# Fitting an antibody to a lysine-bearing edge of a FlgD Ig-like domain

A lysine poses two chemical problems at once: its tip is positively charged, while its stem is a greasy chain of carbons. The site considered here, on a FlgD Ig-like domain-containing protein from Candidatus Cloacimonas sp., presents lysines on either side of a histidine along a β-strand. Exposed backbone and a hydrophobic patch lie nearby, so a binder has to meet charged, polar and nonpolar groups at close quarters.

The binder is an antibody Fv with heavy (HC) and light (LC) variable domains. Every structure and binding outcome below is computed, not measured.

Target sequence: MEKSAPVKLDIYNIKGQKVRSLADEVYTGRIHAIDWDAKDDHGRACSSGVYYLRVISGGMSSKHKMLLIK

Starting antibody: VH: QVQLQESGGDLVKPGGSLRLSCAASGFTFSDDYMNWVRQAPGKGLEWLSSINNSGLYTNYADSVKGRFTISRDNAKNSLYLQMNSLRAEDTAVYYCAREKMDGEPRAAFDYWGQGTLVTVSS VL: QSALTQPPSASGSPGQSVTISCTGTSSGVLHEEALSWYQQHPGKAPKLMIYEASKRPSGVPDRFSGSKSGNTASLTVSGLQAEDEADYFCSSLTTSVQWVFGGGTKLTVL

Predicted structure:
Amino acid sequence: MEKSAPVKLDIYNIKGQKVRSLADEVYTGRIHAIDWDAKDDHGRACSSGVYYLRVISGGMSSKHKMLLIK
Amino acid sequence: QVQLQESGGDLVKPGGSLRLSCAASGFTFSDDYMNWVRQAPGKGLEWLSSINNSGLYTNYADSVKGRFTISRDNAKNSLYLQMNSLRAEDTAVYYCAREKMDGEPRAAFDYWGQGTLVTVSS
Amino acid sequence: QSALTQPPSASGSPGQSVTISCTGTSSGVLHEEALSWYQQHPGKAPKLMIYEASKRPSGVPDRFSGSKSGNTASLTVSGLQAEDEADYFCSSLTTSVQWVFGGGTKLTVL
Repeated sequence: MEKSAPVKLDIYNIKGQKVRSLADEVYTGRIHAIDWDAKDDHGRACSSGVYYLRVISGGMSSKHKMLLIK
Repeated sequence: QVQLQESGGDLVKPGGSLRLSCAASGFTFSDDYMNWVRQAPGKGLEWLSSINNSGLYTNYADSVKGRFTISRDNAKNSLYLQMNSLRAEDTAVYYCAREKMDGEPRAAFDYWGQGTLVTVSS
Repeated sequence: QSALTQPPSASGSPGQSVTISCTGTSSGVLHEEALSWYQQHPGKAPKLMIYEASKRPSGVPDRFSGSKSGNTASLTVSGLQAEDEADYFCSSLTTSVQWVFGGGTKLTVL
């Protein structure tokens, strides 16, 4: 049982555009606290709205709906 | 063509349990959020629960939290609702509904089943 | 109480326009991206009419339109026809990322 695996954590807006890459690395710990500063990859503040966190690990893609409120 | 078909509705007594199923076809089931929504006779729509595409994340309305459990089997293109500790106020038509995550329509319930009736009565 | 408030009824004559409102109250915040409208005929499943506050899915007539101003969403049915007689529900997300529906509006075509 190996807990280290490649993990991609990306934030997408409702239009399916990636706005932020949070992680793209081998993870050895659990991922249960997601720290997103509500900024895109260019450091600009994202607008209020619906976003999806996509987690890709081990060939599985899981999307989690989030609501950004400013 | 997208189809959703609920089954498992029945007459049960208060305190009883029931499991609903929703069979999906005509789309890639594992790409989308799925939801349960109910409608009591002569009343409006009440959202109950959501499950994300992988089944790893679930959410519940306060009215059913702790009593109802949503699940899915992506290999069988099936969505489930386990209902425990049923009450008279749970009497309703239960719908499953698709919520697309990619493409349009977005962040809305674009396809619904025809519903299955659950009656909770002494 | 429902987080989204709708009038219980609305009516109009054939060919007229009718607007149905949906107002956010306590924990129900109208988020344009998650704001949708559903039509339901008696004995039938709901049908999506408007998503993202103002967009129509394929197959929905353009006489159905949606808008949002401040904390109030509006569904407008122009050129009213007999088959538009139905219940109409708005929906959005709460701050806890839970879906909520308005109480519904019964539209009568006179």

Numbering runs sequentially along each chain. Antibody residues carry an HC or LC label, and unlabelled residues belong to the target. Each mutant makes one substitution in the reference, the best design so far, and is compared with it.

## LC Glu33→Ser

The first mutant models LC Glu33→Ser, in CDR-L1, and it appears to impair binding. The glutamate rests against Ile14 and Val50 and hydrogen-bonds to the Val50 backbone. Serine keeps its hold on Val50 but no longer reaches Ile14, and LC His31 loses touch with Ile69. The shorter side chain probably covers too little of this hydrophobic patch.

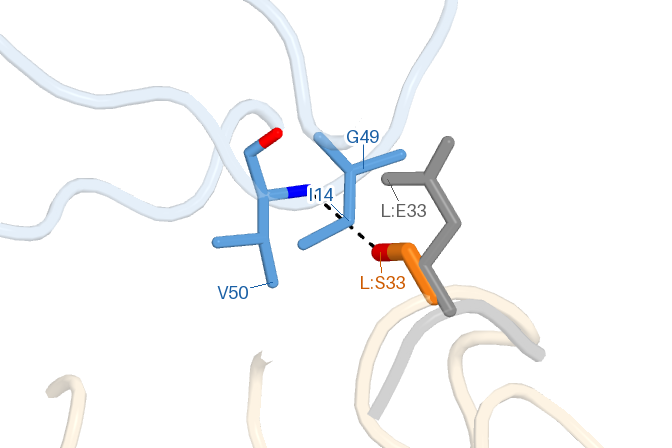
LC Glu33→Ser near Ile14, Gly49 and Val50, with the old side chain gray, the new one orange and target residues blue. Each close-up shows one of several predicted models, with close polar atoms joined by dashes; the text counts only contacts that most of the models share.

## LC Ala34→Arg

With LC Ala34→Arg, predicted binding falls sharply. This CDR-L1 alanine only grazes Val50, and the arginine mutant yields no reliable bound structure, so there are no new contacts to inspect. A long, positively charged side chain may simply not fit where a methyl group sits.

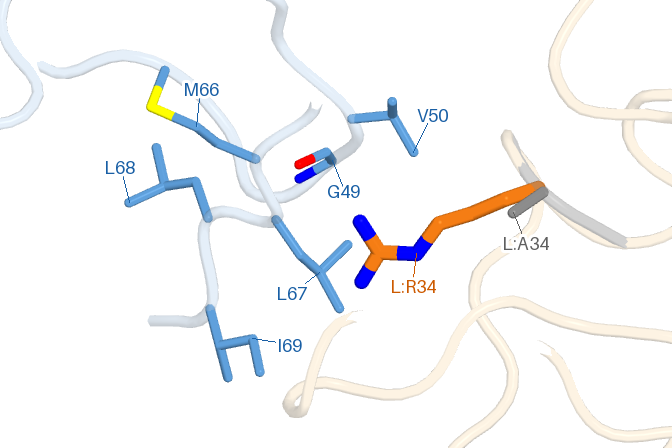
LC Ala34→Arg, with the mutant laid onto the reference pose near Gly49, Val50 and Met66 through Ile69.

## LC Thr95→Lys

LC Thr95→Lys, in CDR-L3, is a neutral change in the prediction. Threonine leans on Ile69, whereas lysine just brushes Leu67 and Ile69, and the contact between LC His31 and Ile69 disappears. A flexible lysine can plausibly turn its charge toward solvent, doing little harm and little good. The reference keeps threonine.

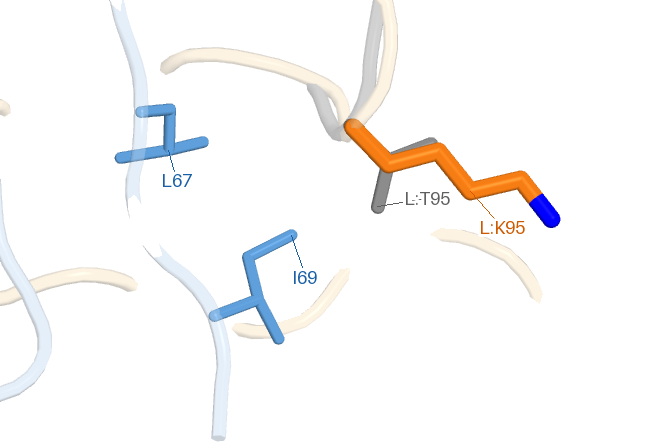
LC Thr95→Lys beside Leu67 and Ile69.

## HC Leu56→Thr

Modeling HC Leu56→Thr, in CDR-H2, appears to leave binding about where it was. Leucine skims Met60 and Ser62, and threonine is similarly peripheral, adding a faint touch on His64. HC Asn52 loses its hydrogen bond to Ser62 and HC Tyr57 eases off His64, with no clear net cost. Leucine stays.

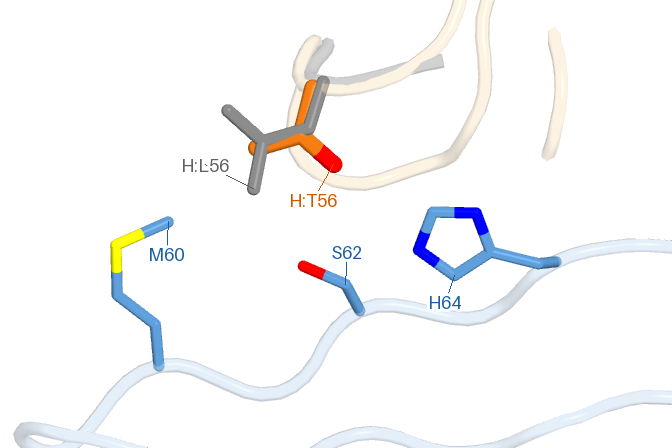
HC Leu56→Thr beside Met60, Ser62 and His64.

## LC Glu33→Pro

For LC Glu33→Pro, the direction of predicted binding is steeply downward. Where glutamate bridges Ile14 and Val50, the proline mutant cannot be placed on the target with confidence. Proline has a short reach, lacks a backbone NH and restricts the shape of the loop, any of which could undermine the grip of CDR-L1.

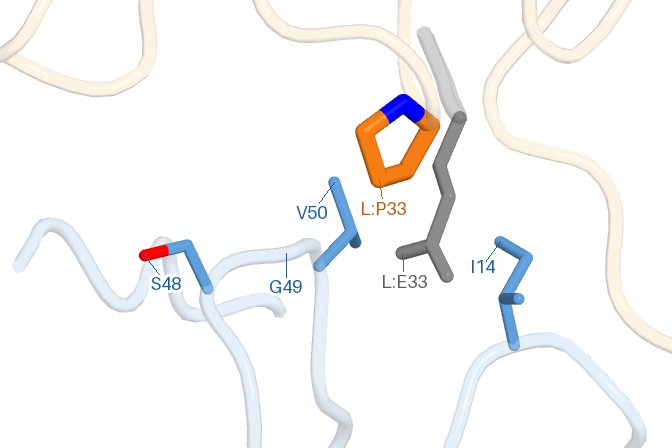
LC Glu33→Pro near Ile14, Ser48, Gly49 and Val50.

## LC Gly28→Asp

LC Gly28→Asp is a predicted improvement, and this mutant becomes the reference. The glycine, in CDR-L1, makes no lasting contact with the target, and aspartate only grazes Leu67.

The larger changes lie elsewhere. LC His31 now nestles against Ser48 and hydrogen-bonds to its backbone, and HC Glu99 presses closer to Lys65, while HC Tyr57 loosens from His64. The benefit therefore looks indirect: replacing a flexible glycine may steady the loop, or the added negative charge may suit a lysine-rich site.

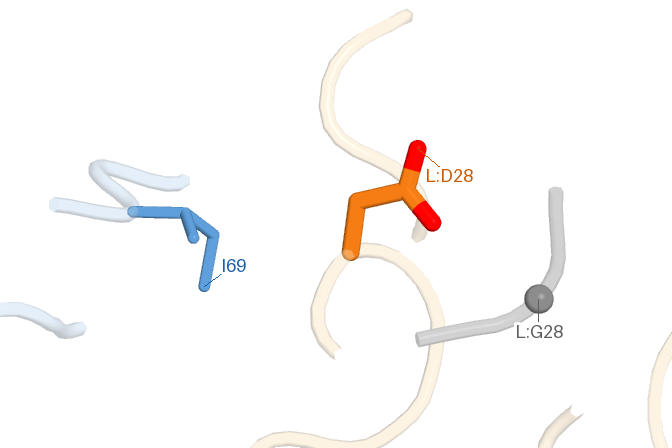
LC Gly28→Asp near Ile69, with the previous antibody laid onto the new pose.

## LC Leu93→Ile

The next mutant, LC Leu93→Ile in CDR-L3, appears to weaken binding. Leucine lies against Lys65, but isoleucine contacts Leu67 instead. HC Tyr57 returns to His64, while HC Glu99 loses its close packing with Lys65 and LC His31 loses its hydrogen bond to Ser48. The two isomers are similarly greasy, which suggests that the position of the branch matters.

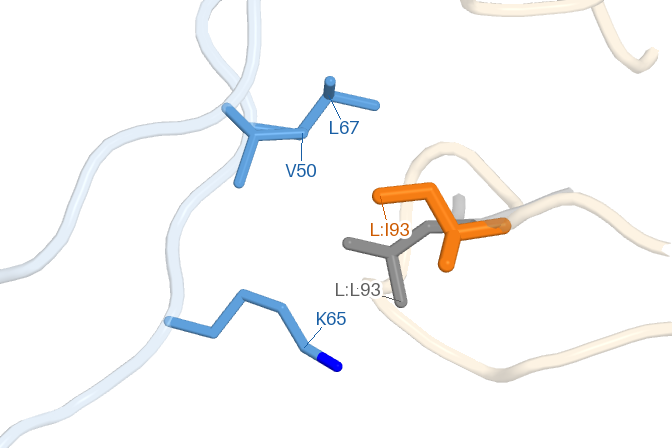
LC Leu93→Ile among Val50, Lys65 and Leu67.

## HC Met101→Val

HC Met101→Val, in CDR-H3, moves predicted binding in neither direction. Both side chains sit against Tyr52 and Lys63. In the mutant, Lys63 gains hydrogen bonds with HC Asp31 and HC Tyr33 and contact with HC Asn53. Meanwhile LC His31 leaves Ser48, and HC Glu99 fits less snugly against Lys65. Gains and losses seem to cancel, and methionine is retained.

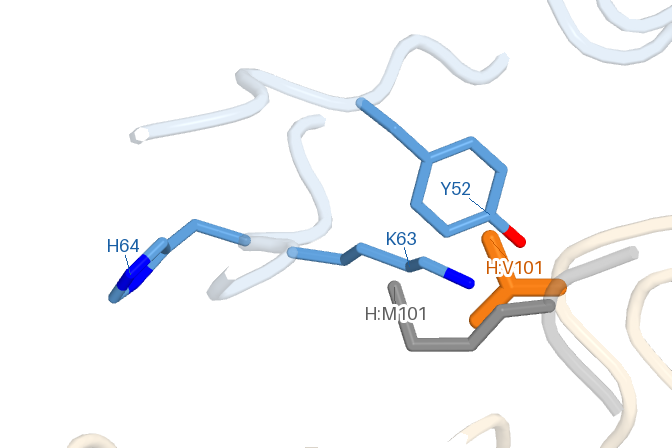
HC Met101→Val beside Tyr52, Lys63 and His64.

## LC Thr95→Trp

LC Thr95→Trp is a large predicted setback. The threonine contact with Ile69 gives way to a complex with no dependable pose. Since lysine is tolerated here, length alone is an unlikely cause. A broad, rigid indole ring probably cannot move aside as a flexible chain can.

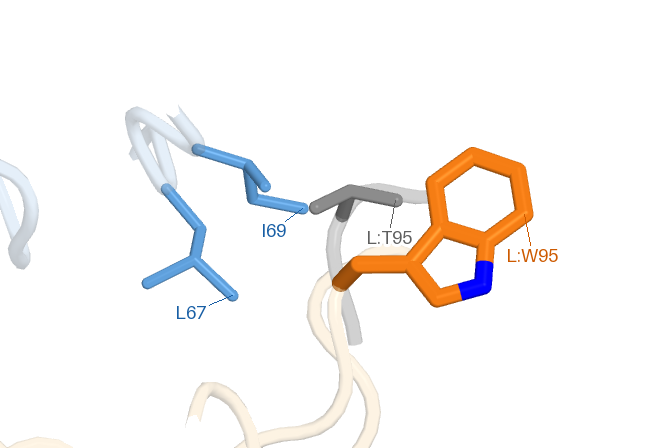
LC Thr95→Trp beside Leu67 and Ile69.

## HC Asn52→Val

In the model, HC Asn52→Val reduces binding. This CDR-H2 asparagine hydrogen-bonds to Ser62 and to the backbone of Lys63. Valine can do neither and settles against His64, while HC Leu56 picks up contact with Met60. The added nonpolar contact apparently does not repay the loss of a polar partner for the target's strand.

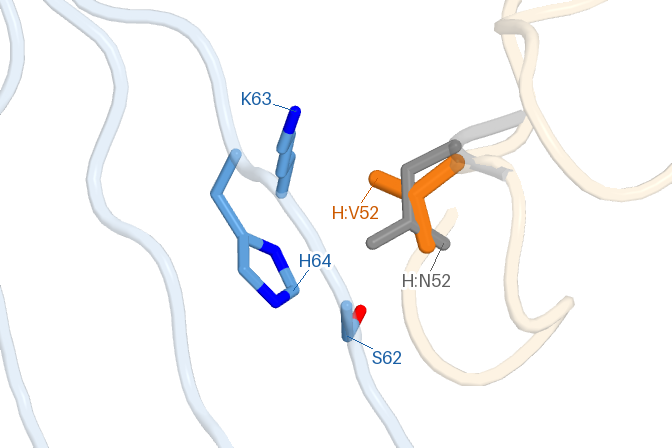
HC Asn52→Val beside Ser62, Lys63 and His64.

## HC Tyr57→Glu

HC Tyr57→Glu, also in CDR-H2, sends predicted binding upward and is carried forward in a new reference. The tyrosine by now makes only glancing contact with His64. Glutamate both lies against that histidine and hydrogen-bonds to it. A carboxylate is a natural acceptor for an imidazole NH, and its charge may also suit the lysines flanking His64.

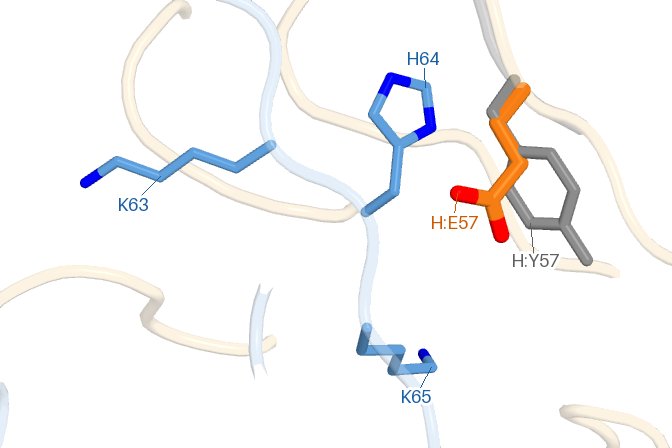
HC Tyr57→Glu beside Lys63, His64 and Lys65.

## HC Glu57→Pro

HC Glu57→Pro counts as a setback in the prediction. Glutamate's hydrogen bond and packing with His64 both vanish, and proline finds no consistent partner on the target. Proline may also strain the loop, but the result agrees with the idea that this position is most useful when it engages the histidine.

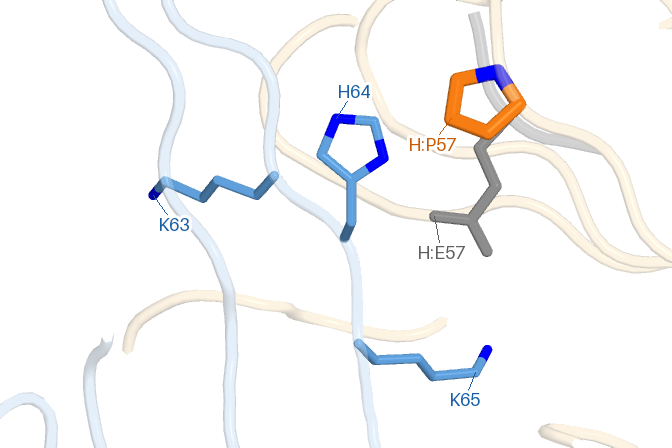
HC Glu57→Pro beside Lys63, His64 and Lys65.

## LC Leu93→Gln

Modeled next is LC Leu93→Gln, which appears to impair binding severely. Like leucine, glutamine lies against Lys65. It even adds a hydrogen bond to that lysine, and HC Asn52 gains one to His64, so the contacts do not explain the drop. Burying a polar amide may be costly here. Together with the isoleucine mutant, this suggests that both leucine's shape and its nonpolar character matter.

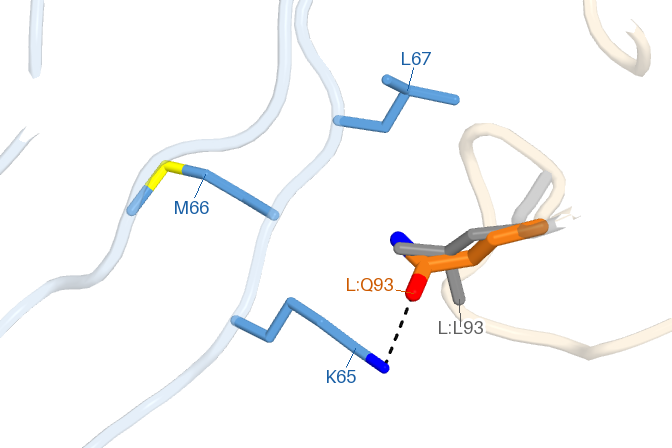
LC Leu93→Gln beside Lys65, Met66 and Leu67.

## LC Glu33→Leu

Predicted binding drops steeply with LC Glu33→Leu. Leucine keeps the glutamate's contact with Ile14 but gives up Val50, backbone hydrogen bond included. LC His31 also loses its bond to Ser48, and LC Leu93 slips off Lys65. Serine holds only Val50 and leucine only Ile14, so glutamate probably suits this spot by combining reach with hydrogen bonding.

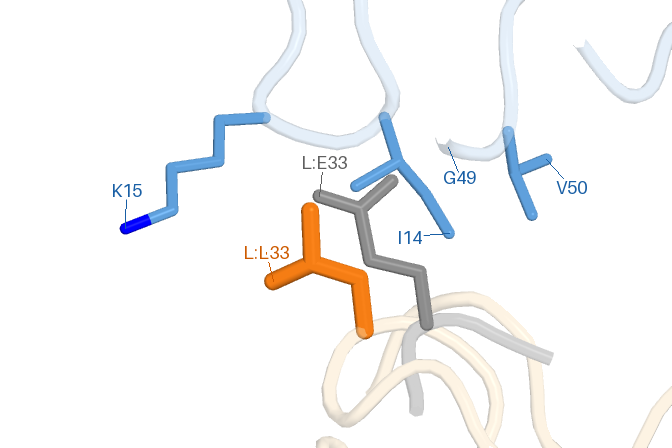
LC Glu33→Leu near Ile14, Lys15, Gly49 and Val50.

## HC Tyr33→Glu

HC Tyr33→Glu, in CDR-H1, is a computed improvement and becomes the reference. Tyrosine lies along Lys65 and hydrogen-bonds to its backbone. Glutamate instead forms a salt bridge with the charged tip, joining HC Glu99 there.

Around it, LC Trp99 replaces LC Val97 against Lys65, and the backbone of HC Met101 gains a hydrogen bond to Lys63. The likely advantage is that Lys65 gets more complementary charge while keeping nonpolar neighbors for its stem.

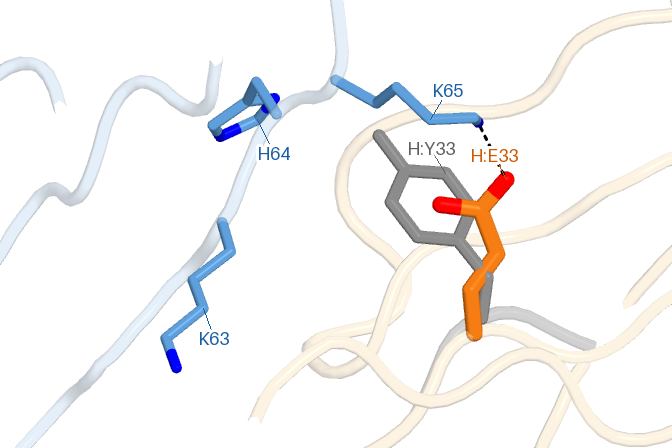
HC Tyr33→Glu beside Lys63, His64 and Lys65.

## LC Thr95→Lys

Modeled in the current reference, LC Thr95→Lys again appears to leave binding essentially unaffected. Threonine now touches both Leu67 and Ile69, and lysine keeps only Ile69. The same result in two backgrounds suggests that this position accepts a flexible chain without profiting from it. Threonine remains.

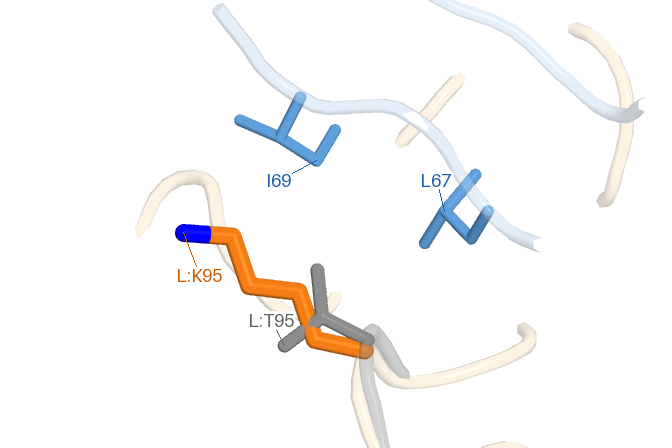
LC Thr95→Lys in the updated reference, beside Leu67 and Ile69.

## HC Glu33→Lys

With HC Glu33→Lys, predicted binding heads far downward. The glutamate's salt bridge with Lys65 is no longer possible, and no trustworthy bound arrangement emerges. Repulsion between the two lysines is the natural inference, and it fits the order at this position: negative glutamate first, neutral tyrosine next and positive lysine last.

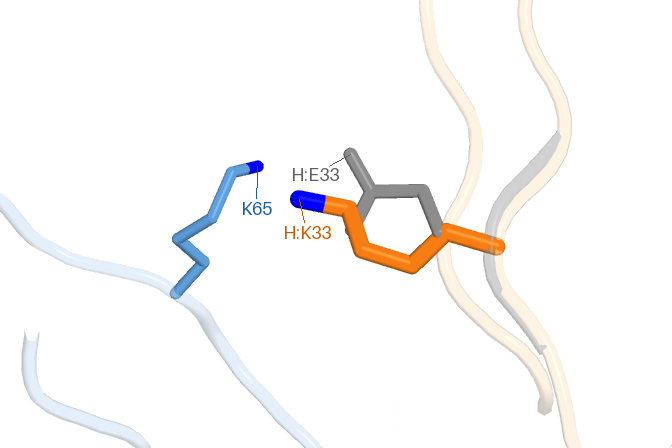
HC Glu33→Lys, with the mutant laid onto the reference pose near Lys65.

## The resulting design

The best design carries LC Gly28→Asp, HC Tyr57→Glu and HC Tyr33→Glu. It is predicted to bind far better than the starting antibody, although the modeled interface is only moderately confident.

Final antibody: VH: QVQLQESGGDLVKPGGSLRLSCAASGFTFSDDEMNWVRQAPGKGLEWLSSINNSGLETNYADSVKGRFTISRDNAKNSLYLQMNSLRAEDTAVYYCAREKMDGEPRAAFDYWGQGTLVTVSS VL: QSALTQPPSASGSPGQSVTISCTGTSSDVLHEEALSWYQQHPGKAPKLMIYEASKRPSGVPDRFSGSKSGNTASLTVSGLQAEDEADYFCSSLTTSVQWVFGGGTKLTVL

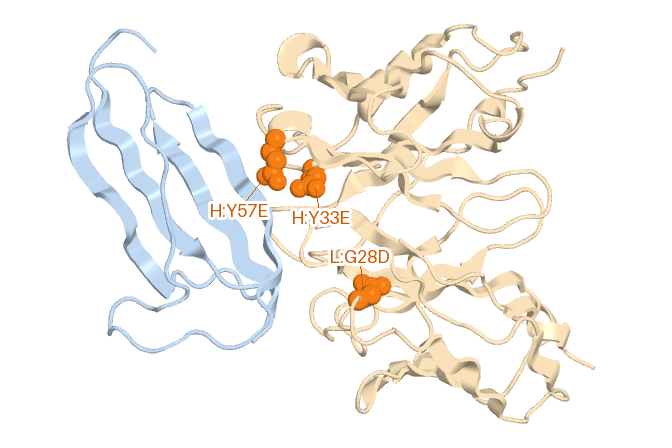
The whole final complex, with the target pale blue, the antibody pale orange and side chains that differ from the start as orange spheres.

## What this target wants from a binder

At Lys65, the predictions favor acidic partners for the tip, HC Glu33 and HC Glu99, with nonpolar cover from LC Leu93 and LC Trp99. His64 is best served by a hydrogen-bond acceptor such as HC Glu57. Along Ser61 to Lys63, they favor the polar side chain of HC Asn52, which works alongside HC Asn53 and HC Ser54. Methionine or valine at HC position 101 can cover Tyr52 and Lys63.

At the hydrophobic patch, the predictions favor LC Glu33, which reaches Ile14 and hydrogen-bonds to the Val50 backbone. HC Arg106 also holds Ile14, while LC His31 spans Ser48, Leu67 and Ile69. Aspartate is preferred over glycine at LC position 28, probably for indirect reasons.

The models argue against positive charge at HC position 33, bulky additions such as arginine at LC 34 or tryptophan at LC 95, and proline at LC 33 or HC 57. They also discourage replacing LC Leu93 with isoleucine or glutamine, or trading the hydrogen bonds of HC Asn52 and LC Glu33 for purely greasy contact.